Substitutions in a minibinder against phosphohistidine phosphatase

The target was phosphohistidine phosphatase from Arboricoccus pini.

Target sequence: MAVTVRRLLLLRHAKSSWDDRDLADHTRPLALRGRTAAQTMGQFIKSQGLMPDRVLSSDSCRTRQTAEIVLGIQDRMPSVEWLAGLYLASAWQILTIIGEQGGTASSLLVLGHEPGIGVLANVLAGTGNDAERAAMKKKFPTTSLAIIEFRIDRWLEIAVGEGQLIRFVRPRDLAA

Starting binder: MSKKDKLKERLRKRFKKNWKKLKPKLIPALKRLIKEYEEELKNGDSDDKDDTKKELAVVKEDLKEILKLARSQ

This is the structural model for those sequences.
């Protein structure tokens, strides 16, 4: 039986505001330019037909606001799970959550934080365009998106080095 | 053994295999990232520096955690 292709979208939240430096980190909102970048990324996702079936997101203010913008642009809303365990999660914690909670999604978006998101993207992507893999290894900017595909029947089967990086897209790559 | 218990055992075995592949990649990646964040703090603007300071603290804690887990293996 042919193994299905499952798509993982790893999205880092948009740029936070530091106008109020005394805010608890979990409550820190997006900066204006962060909101603009999220709108651009949401339009990219729509234009490429990349709307996920399911979203697993950190429950912080900045990830909620990023999701509101990015997903609000899509023609329909995917299911969203808000997970405290994704807040500042390590790469290995994120990988565990994907395996346990990816469910039956054909495409799964994980919305989280550096450094966990970027480290995970880099260890999962064993193949892909050399320039994009190098850019992703160098930096995973706010509002950047890694699209990685796996030949797996279940999300629990996700494995280090077995993903193909389809795209690594930064907001600056989409300036128009 | 129930179907549920068999599933849990398969999940544990799959997780252990991923962990063994992930651990040796994680330590060098986290160490490199610490170096890069420290360089960015010397040269970045204040908005980037606030995010970078937070992320540096997180990656140092992640490295501490992974090294502890590596010793227990």
């Amino acid at each position: 039986m042919a193994v299905t292709v499952r798509r993982l979208l790893l999205l880092r939240h948009a740029k936070s505001s530091w106008d109020d430096r005394d805010l608890a980190d979990h409550t820190r909102p997006l900066a204006l330019r962060g909101r603009t970048a999220a709108q651009t990324m949401g339009q990219f996702i729509k234009s490429q037909g990349l709307m996920p079936d399911r979203v697993l997101s950190s429950d912080s203010c900045r990830t909620r606001q990023t999701a509101e913008i990015v997903l609000g642009i899509q023609d329909r809303m995917p299911s969203v799970e808000w997970l405290a365990g994704l807040y500042l999660a390590s790469a290995w914690q994120i990988l565990t959550i994907i395996g346990e909670q990816g469910g039956t999604a054909s495409s799964l978006l994980v919305l989280g934080h550096e450094p966990g998101i970027g480290v995970l993207a880099n260890v999962l992507a064993g193949t892909g365009n050399d320039a994009e893999r190098a850019a992703m290894k160098k930096k995973f900017p706010t509002t950047s998106l890694a699209i990685i595909e796996f030949r797996i029947d279940r999300w629990l089967e996700i494995a280090v080095g077995e993903g193909q990086l389809i795209r690594f897209v930064r907001p600056r790559d989409l300036a128009a | 053994m129930s179907k549920k218990d068999k599933l849990k055992e398969r999940l544990r075995k799959r997780f252990k295999k991923n962990w063994k592949k992930l651990k040796p990649k994680l330590i060098p990646a986290l160490k490199r990232l610490i170096k890069e964040y420290e360089e960015e703090l010397k040269n970045g603007d204040s908005d980037d520096k606030d995010d970078t300071k937070k992320e540096l603290a997180v990656v140092k804690e992640d490295l501490k955690e992974i090294l502890k887990l590596a010793r227990s293996q």

All structures and binding effects described here came from computation, not from experiment.

Step 1, V58->I in the binder's second helix, was expected to make no difference relative to the starting design, which remained the baseline. Isoleucine lay against target L88 and P115 just as valine had. Binder L30 gained a contact with target V119, but the extra carbon at 58 brought no evident benefit.

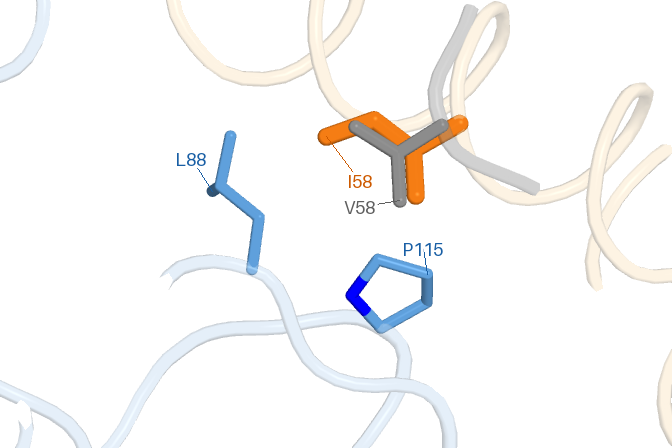
V58->I beside target L88 and P115, with the old side chain in gray, the new one in orange and target residues in blue. These views use one predicted model apiece and draw its polar contacts as dashes; a bond that most other predictions lack is treated as absent in the text.

Step 2, Y37->W in the first helix, was also expected to be neutral and was not kept. Tyrosine had only grazed target E114 and P115, whereas the larger indole rested on P115. Elsewhere, binder R32 lost contact with target K137.

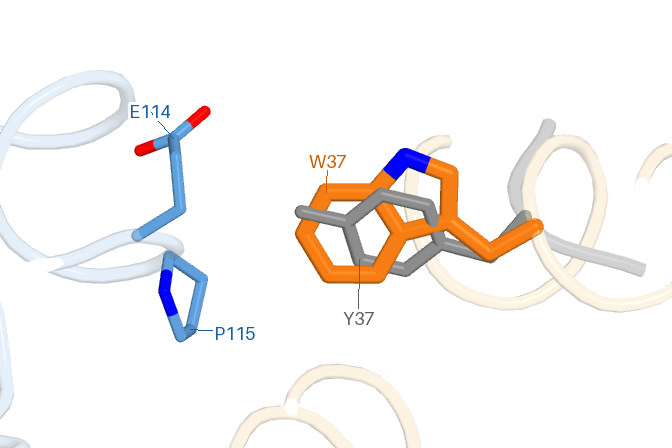
Y37->W near target E114 and P115.

In step 3, K42->A/V58->I/I66->Y was expected to hurt, and the baseline stood. Position 42 had no lasting contact before or after, and I58 again met target L88 and P115. Unlike isoleucine, tyrosine at 66 in the second helix reached target W92 and hydrogen-bonded to its backbone. The contacts did not explain the setback. Since V58->I alone had been neutral, the cause probably lay in the other substitutions or in the combination.

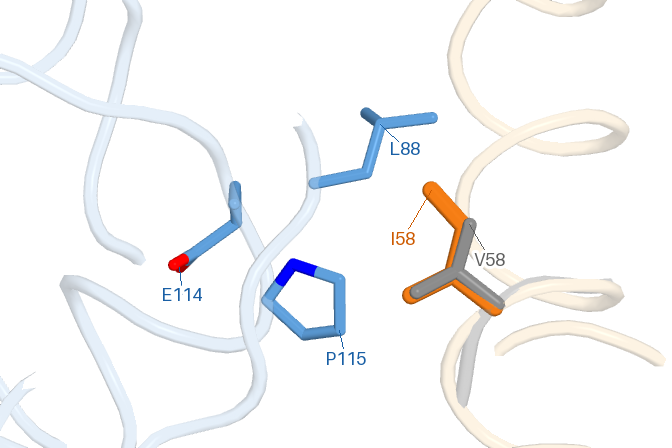
V58->I with target L88, E114 and P115.

Step 4, L30->S/K54->F/I66->Y, was expected to help. In the second helix, K54 had formed a salt bridge with target D25 but also sat near the positive charge of target R62. Phenylalanine instead nestled against target W18, D25 and L88, plausibly trading mixed electrostatics for aromatic and hydrophobic packing. Y66 now lay on target S90 and hydrogen-bonded to the backbone of target A91, while serine at 30 gave up a faint contact with target V119. Binder D47 also switched its salt bridge from target R33 to K139. No single substitution could be credited, and all three entered the new baseline.

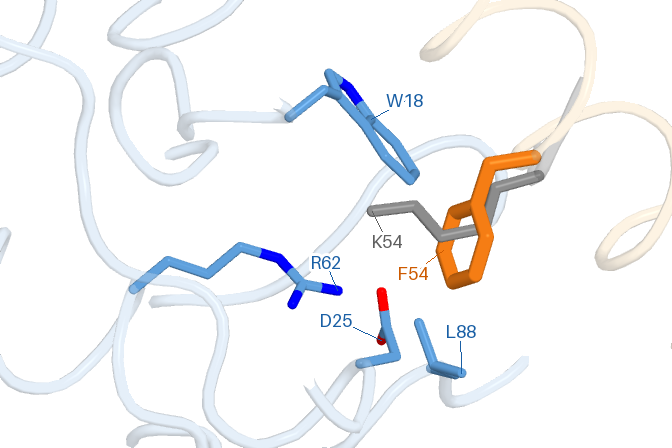
K54->F among target W18, D25, R62 and L88.

N18->D, in step 5, was expected neither to help nor to hurt and was set aside. This first-helix asparagine had touched target L95 and hydrogen-bonded to the backbone of target I158. Aspartate, which lacks the amide donor, contacted target W92 instead, and the salt bridge from binder K21 to target E162 disappeared. Neither lost polar interaction seemed essential.

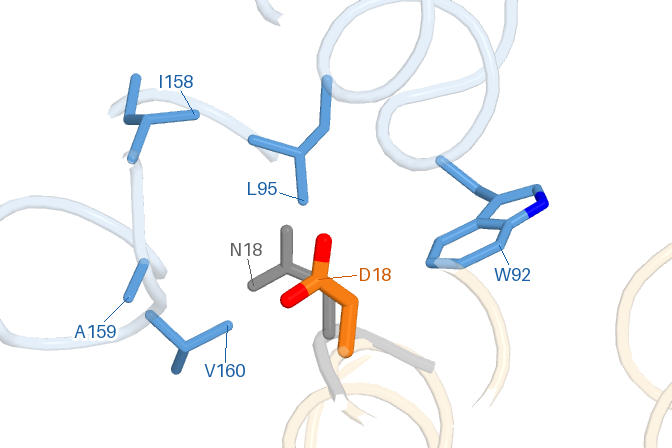
N18->D with target W92, L95 and I158.

Step 6 tried E55->Q in the second helix, with no expected effect, so the baseline stayed. Glutamine remained against target E114 but lost the salt bridge to target R12. Binder D51 left target K15 and W18 to pair with that arginine, which may have compensated.

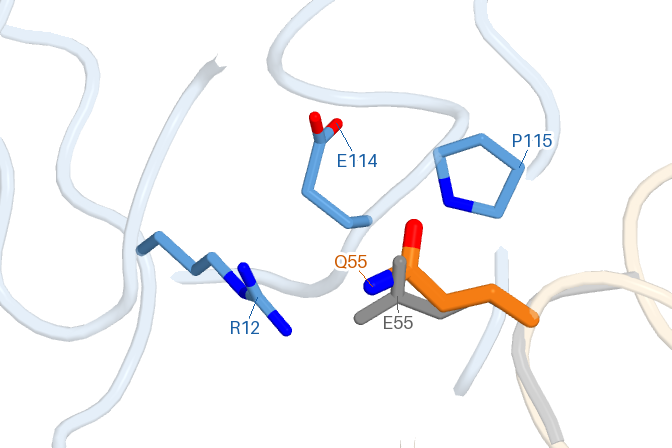
E55->Q near target R12, E114 and P115.

For step 7, F15->P was expected to leave binding about the same and was not adopted. Phenylalanine had leaned on target W92, which proline scarcely reached. Proline also tends to disrupt helices, so the tolerance at this first-helix position had no clear explanation.

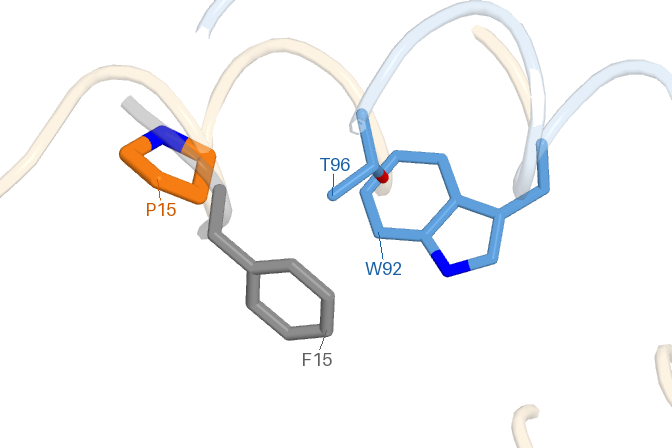
F15->P beside target W92 and T96.

Step 8 combined N18->M/D50->Q/E55->V, with no change expected, and the set was dropped. Methionine lay across target W92 and L95 but lacked asparagine's backbone hydrogen bond. In the second helix, Q50 kept target W18 while losing the salt bridge to target R21, and V55 touched target E114 and P115 while losing the one to target R12. Binder D51 again took over that arginine, and the new nonpolar contacts may have balanced the remaining losses.

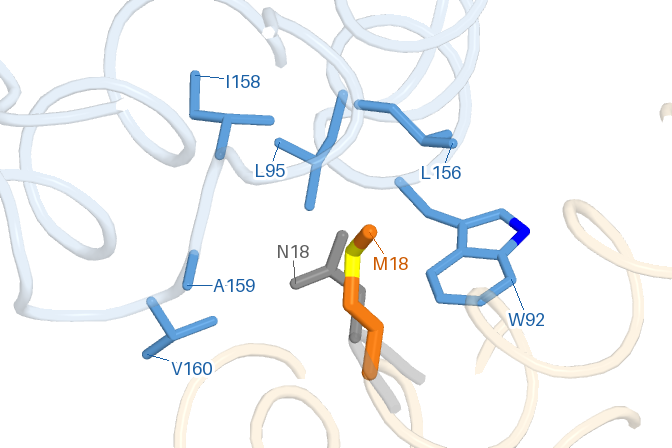
N18->M among target W92, L95, I158 and V160.

Step 9, E55->Y, was expected to hurt and was discarded. Tyrosine lay against target H13 and E114 and hydrogen-bonded to target H13 and R62. The salt bridge to target R12 was lost, however, and binder D51 did not replace it as it had with glutamine or valine at 55. Binder E65 also lost its hydrogen bonds to target S90 and Q93. The uncompensated charge or the ring's bulk may have outweighed the new contacts.

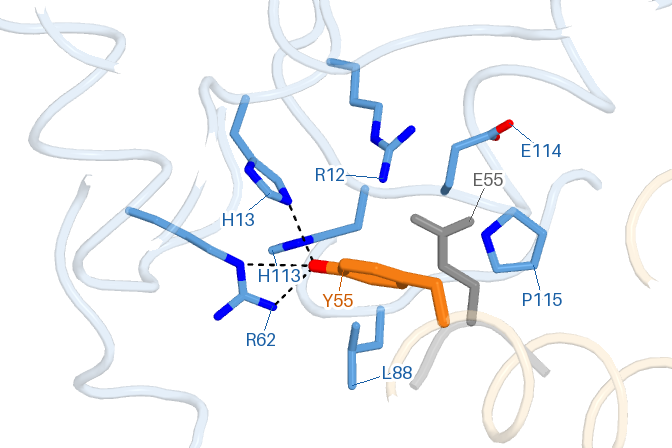
E55->Y with target R12, H13, R62 and E114.

In step 10, R14->Y/L33->E/E65->Q was expected to be neutral, leaving the baseline in place. In the first helix, R14 had rested on target L156 and E157, hydrogen-bonding to the latter's backbone. Tyrosine instead bonded to the backbone of target L95 and G99 and touched target L156 and I158, apparently an even trade. Position 33 stayed at the fringe of the interface, and Q65 kept the hydrogen bond to target S90 but not the one to Q93.

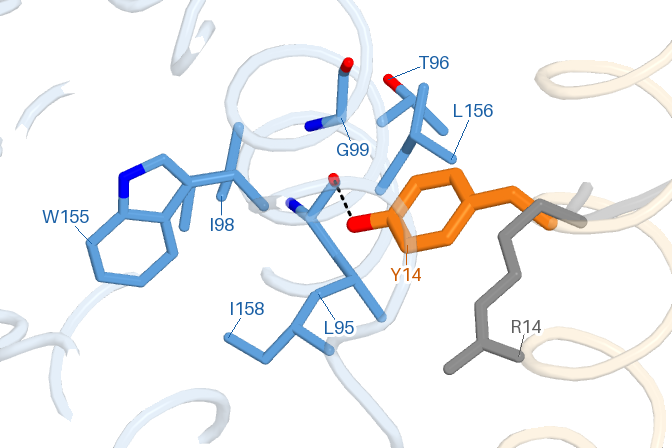
R14->Y among target L95, G99, L156 and I158.

No effect was expected from L69->I in step 11, and it was not retained. Leucine, near the end of the second helix, had sat against target W92, whereas isoleucine only brushed it. That contact appeared to contribute little.

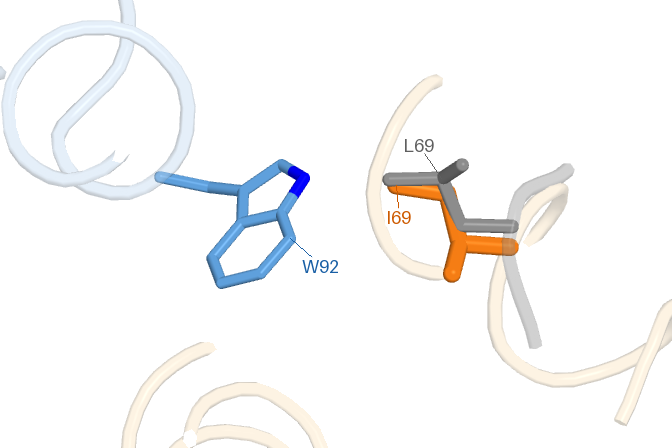
L69->I beside target W92.

Step 12, R10->P/L11->F/D62->E, was expected to hurt, so the baseline held. Proline removed a positive charge near target R154 but largely withdrew from target L156. F11 kept target L156 and exchanged target E100 for T96 and G99, while E62 touched target S90 as aspartate had. Binder W19 lost target W92, and binder D47 and E65 lost their links to target K139 and S90. Proline or the larger ring may have disturbed the first helix, but the effects could not be separated.

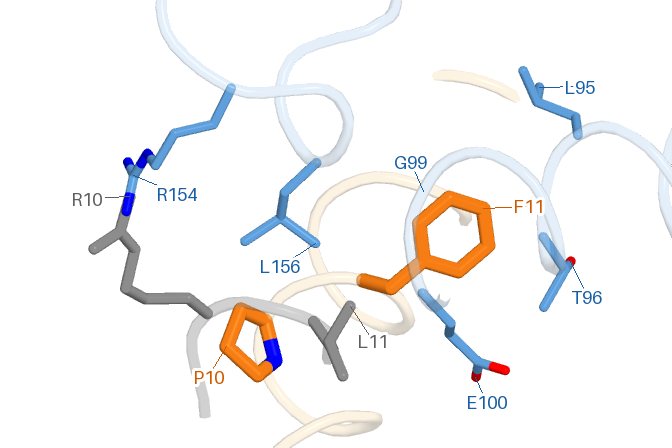
L11->F and R10->P with target T96, G99, E100, R154 and L156.

Y37->G/D50->I/F54->V, in step 13, was expected to hurt badly and was rejected. Valine at 54 retained target W18 but no longer reached target D25 or L88. Isoleucine at 50 touched target W18 and R21 without aspartate's salt bridge, and glycine at 37 lost tyrosine's light contacts. Binder D47 and D48 lost their salt bridges too. Removal of the ring at 54 was a plausible cause, though glycine may also have loosened the first helix.

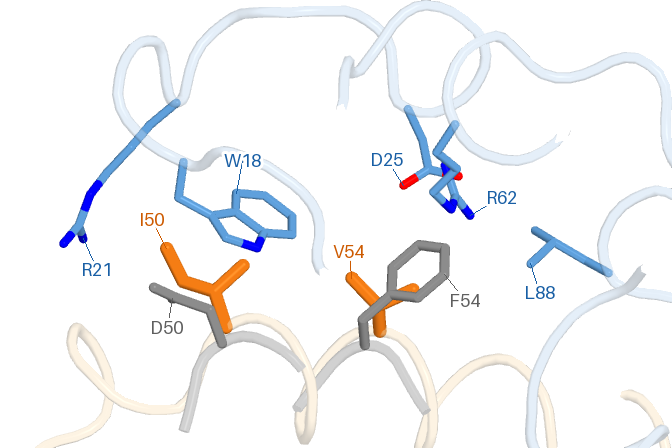
F54->V and D50->I with target W18, R21, D25 and L88.

Step 14, D48->R in the loop between the helices, was expected to make no real difference and was not kept. Aspartate had paired with target K15, whereas arginine sat near the like charges of target R12 and K139, and binder D47 lost its bridge to that same K139. Tolerance of this reversal suggested that the loop's salt bridges mattered little.

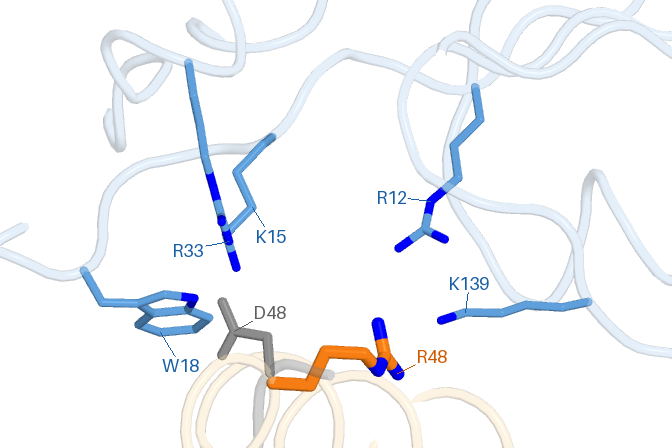
D48->R near target R12, K15 and K139.

In step 15, D51->P/F54->A/V58->P was expected to hurt severely, and the baseline was unchanged. P51 lost the salt bridge to target K15 and the hydrogen bond to target W18. A54 kept only a glancing contact with target L88, and P58 held L88 but lost target P115. The binder shifted on the target, and its R14, N18 and W19 lost contacts as well. The prolines probably distorted the second helix, compounding the loss of the ring.

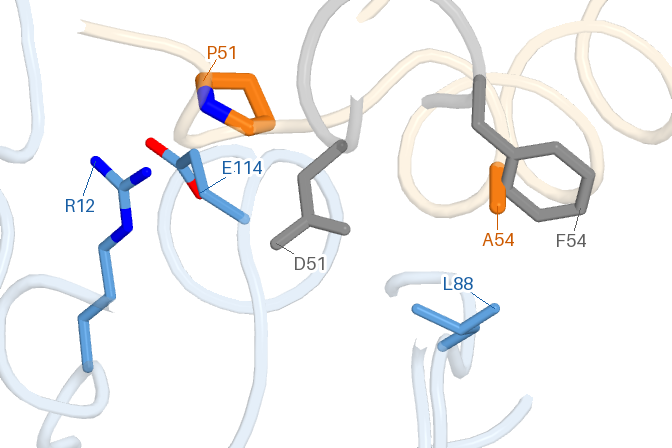
F54->A and D51->P near target R12, L88 and E114, with the old binder laid onto the new pose.

Step 16, L11->I/D50->N/E55->Q, was expected neither to help nor to hurt and was left behind. Isoleucine preserved the contacts with target E100 and L156. The amides stayed against target W18 and E114, respectively, but gave up the salt bridges to target R21 and R12. Binder D51 once more paired with target R12, perhaps cushioning the loss.

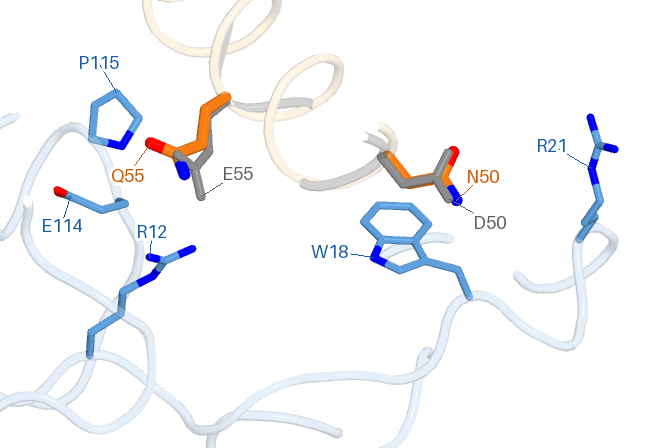
E55->Q and D50->N with target R12, W18, R21 and E114.

Step 17, R14->K, was expected to help and became the baseline. Lysine made no persistent contact, giving up arginine's hold on target L156 and E157. However, binder R12 now reached target L156, and binder F15 gained target L95 and L156. Removing the guanidinium group may have let these neighbors settle onto the hydrophobic patch. Tyrosine at 14, which had occupied that patch itself, had brought no such benefit.

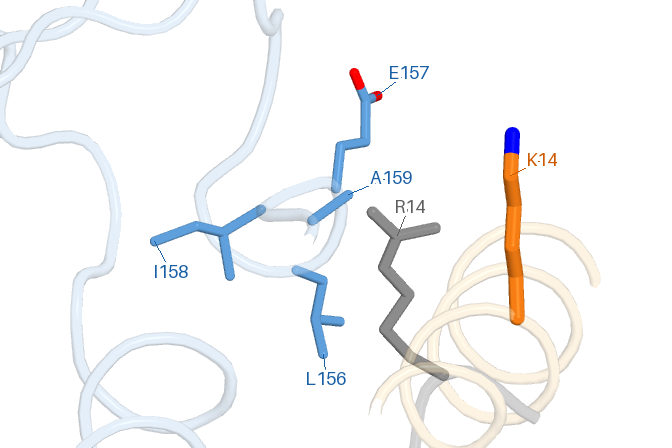
R14->K beside target L156, E157, I158 and A159.

The best design overall carried R14->K/L30->S/K54->F/I66->Y. It was predicted to bind better than the start, with a confidently modelled interface.

Final sequence: MSKKDKLKERLRKKFKKNWKKLKPKLIPASKRLIKEYEEELKNGDSDDKDDTKFELAVVKEDLKEYLKLARSQ

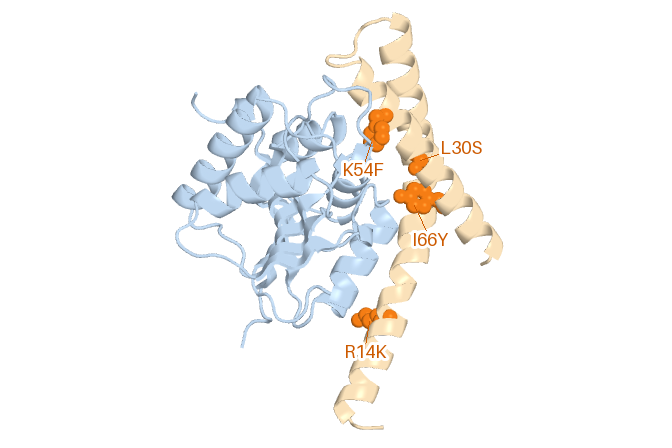
The final complex, with the target in pale blue, the binder in pale orange and side chains that differ from the start as orange spheres.

Taken together, the predictions favored a binder that covered two largely hydrophobic areas of the target. On the second helix, they favored an aromatic ring at 54 against target W18 and L88, although that position was never changed alone, with compact aliphatic residues at 58 and 59 over target P115. Binder D62, E65 and Y66 lined the region around target S90, though Y66 appeared in both a helpful and a harmful combination. On the first helix, binder F15, N18, W19 and L22 covered the surface formed by target W92, L95, L156 and V160. Positions 15 and 18 tolerated replacement while 14 was still arginine, and lysine was preferred at 14 despite making no lasting contact.

The predictions also favored an acid at binder 51 or 55 within reach of target R12, whereas the salt bridges from binder 21, 47, 48 and 50 appeared dispensable. They argued against tyrosine at 55 and against combinations that shrank F54 while putting glycine or proline into a helix. Proline at 10 together with larger residues at 11 and 62 was also disfavored, and additional contacts alone were no reliable sign of better predicted binding.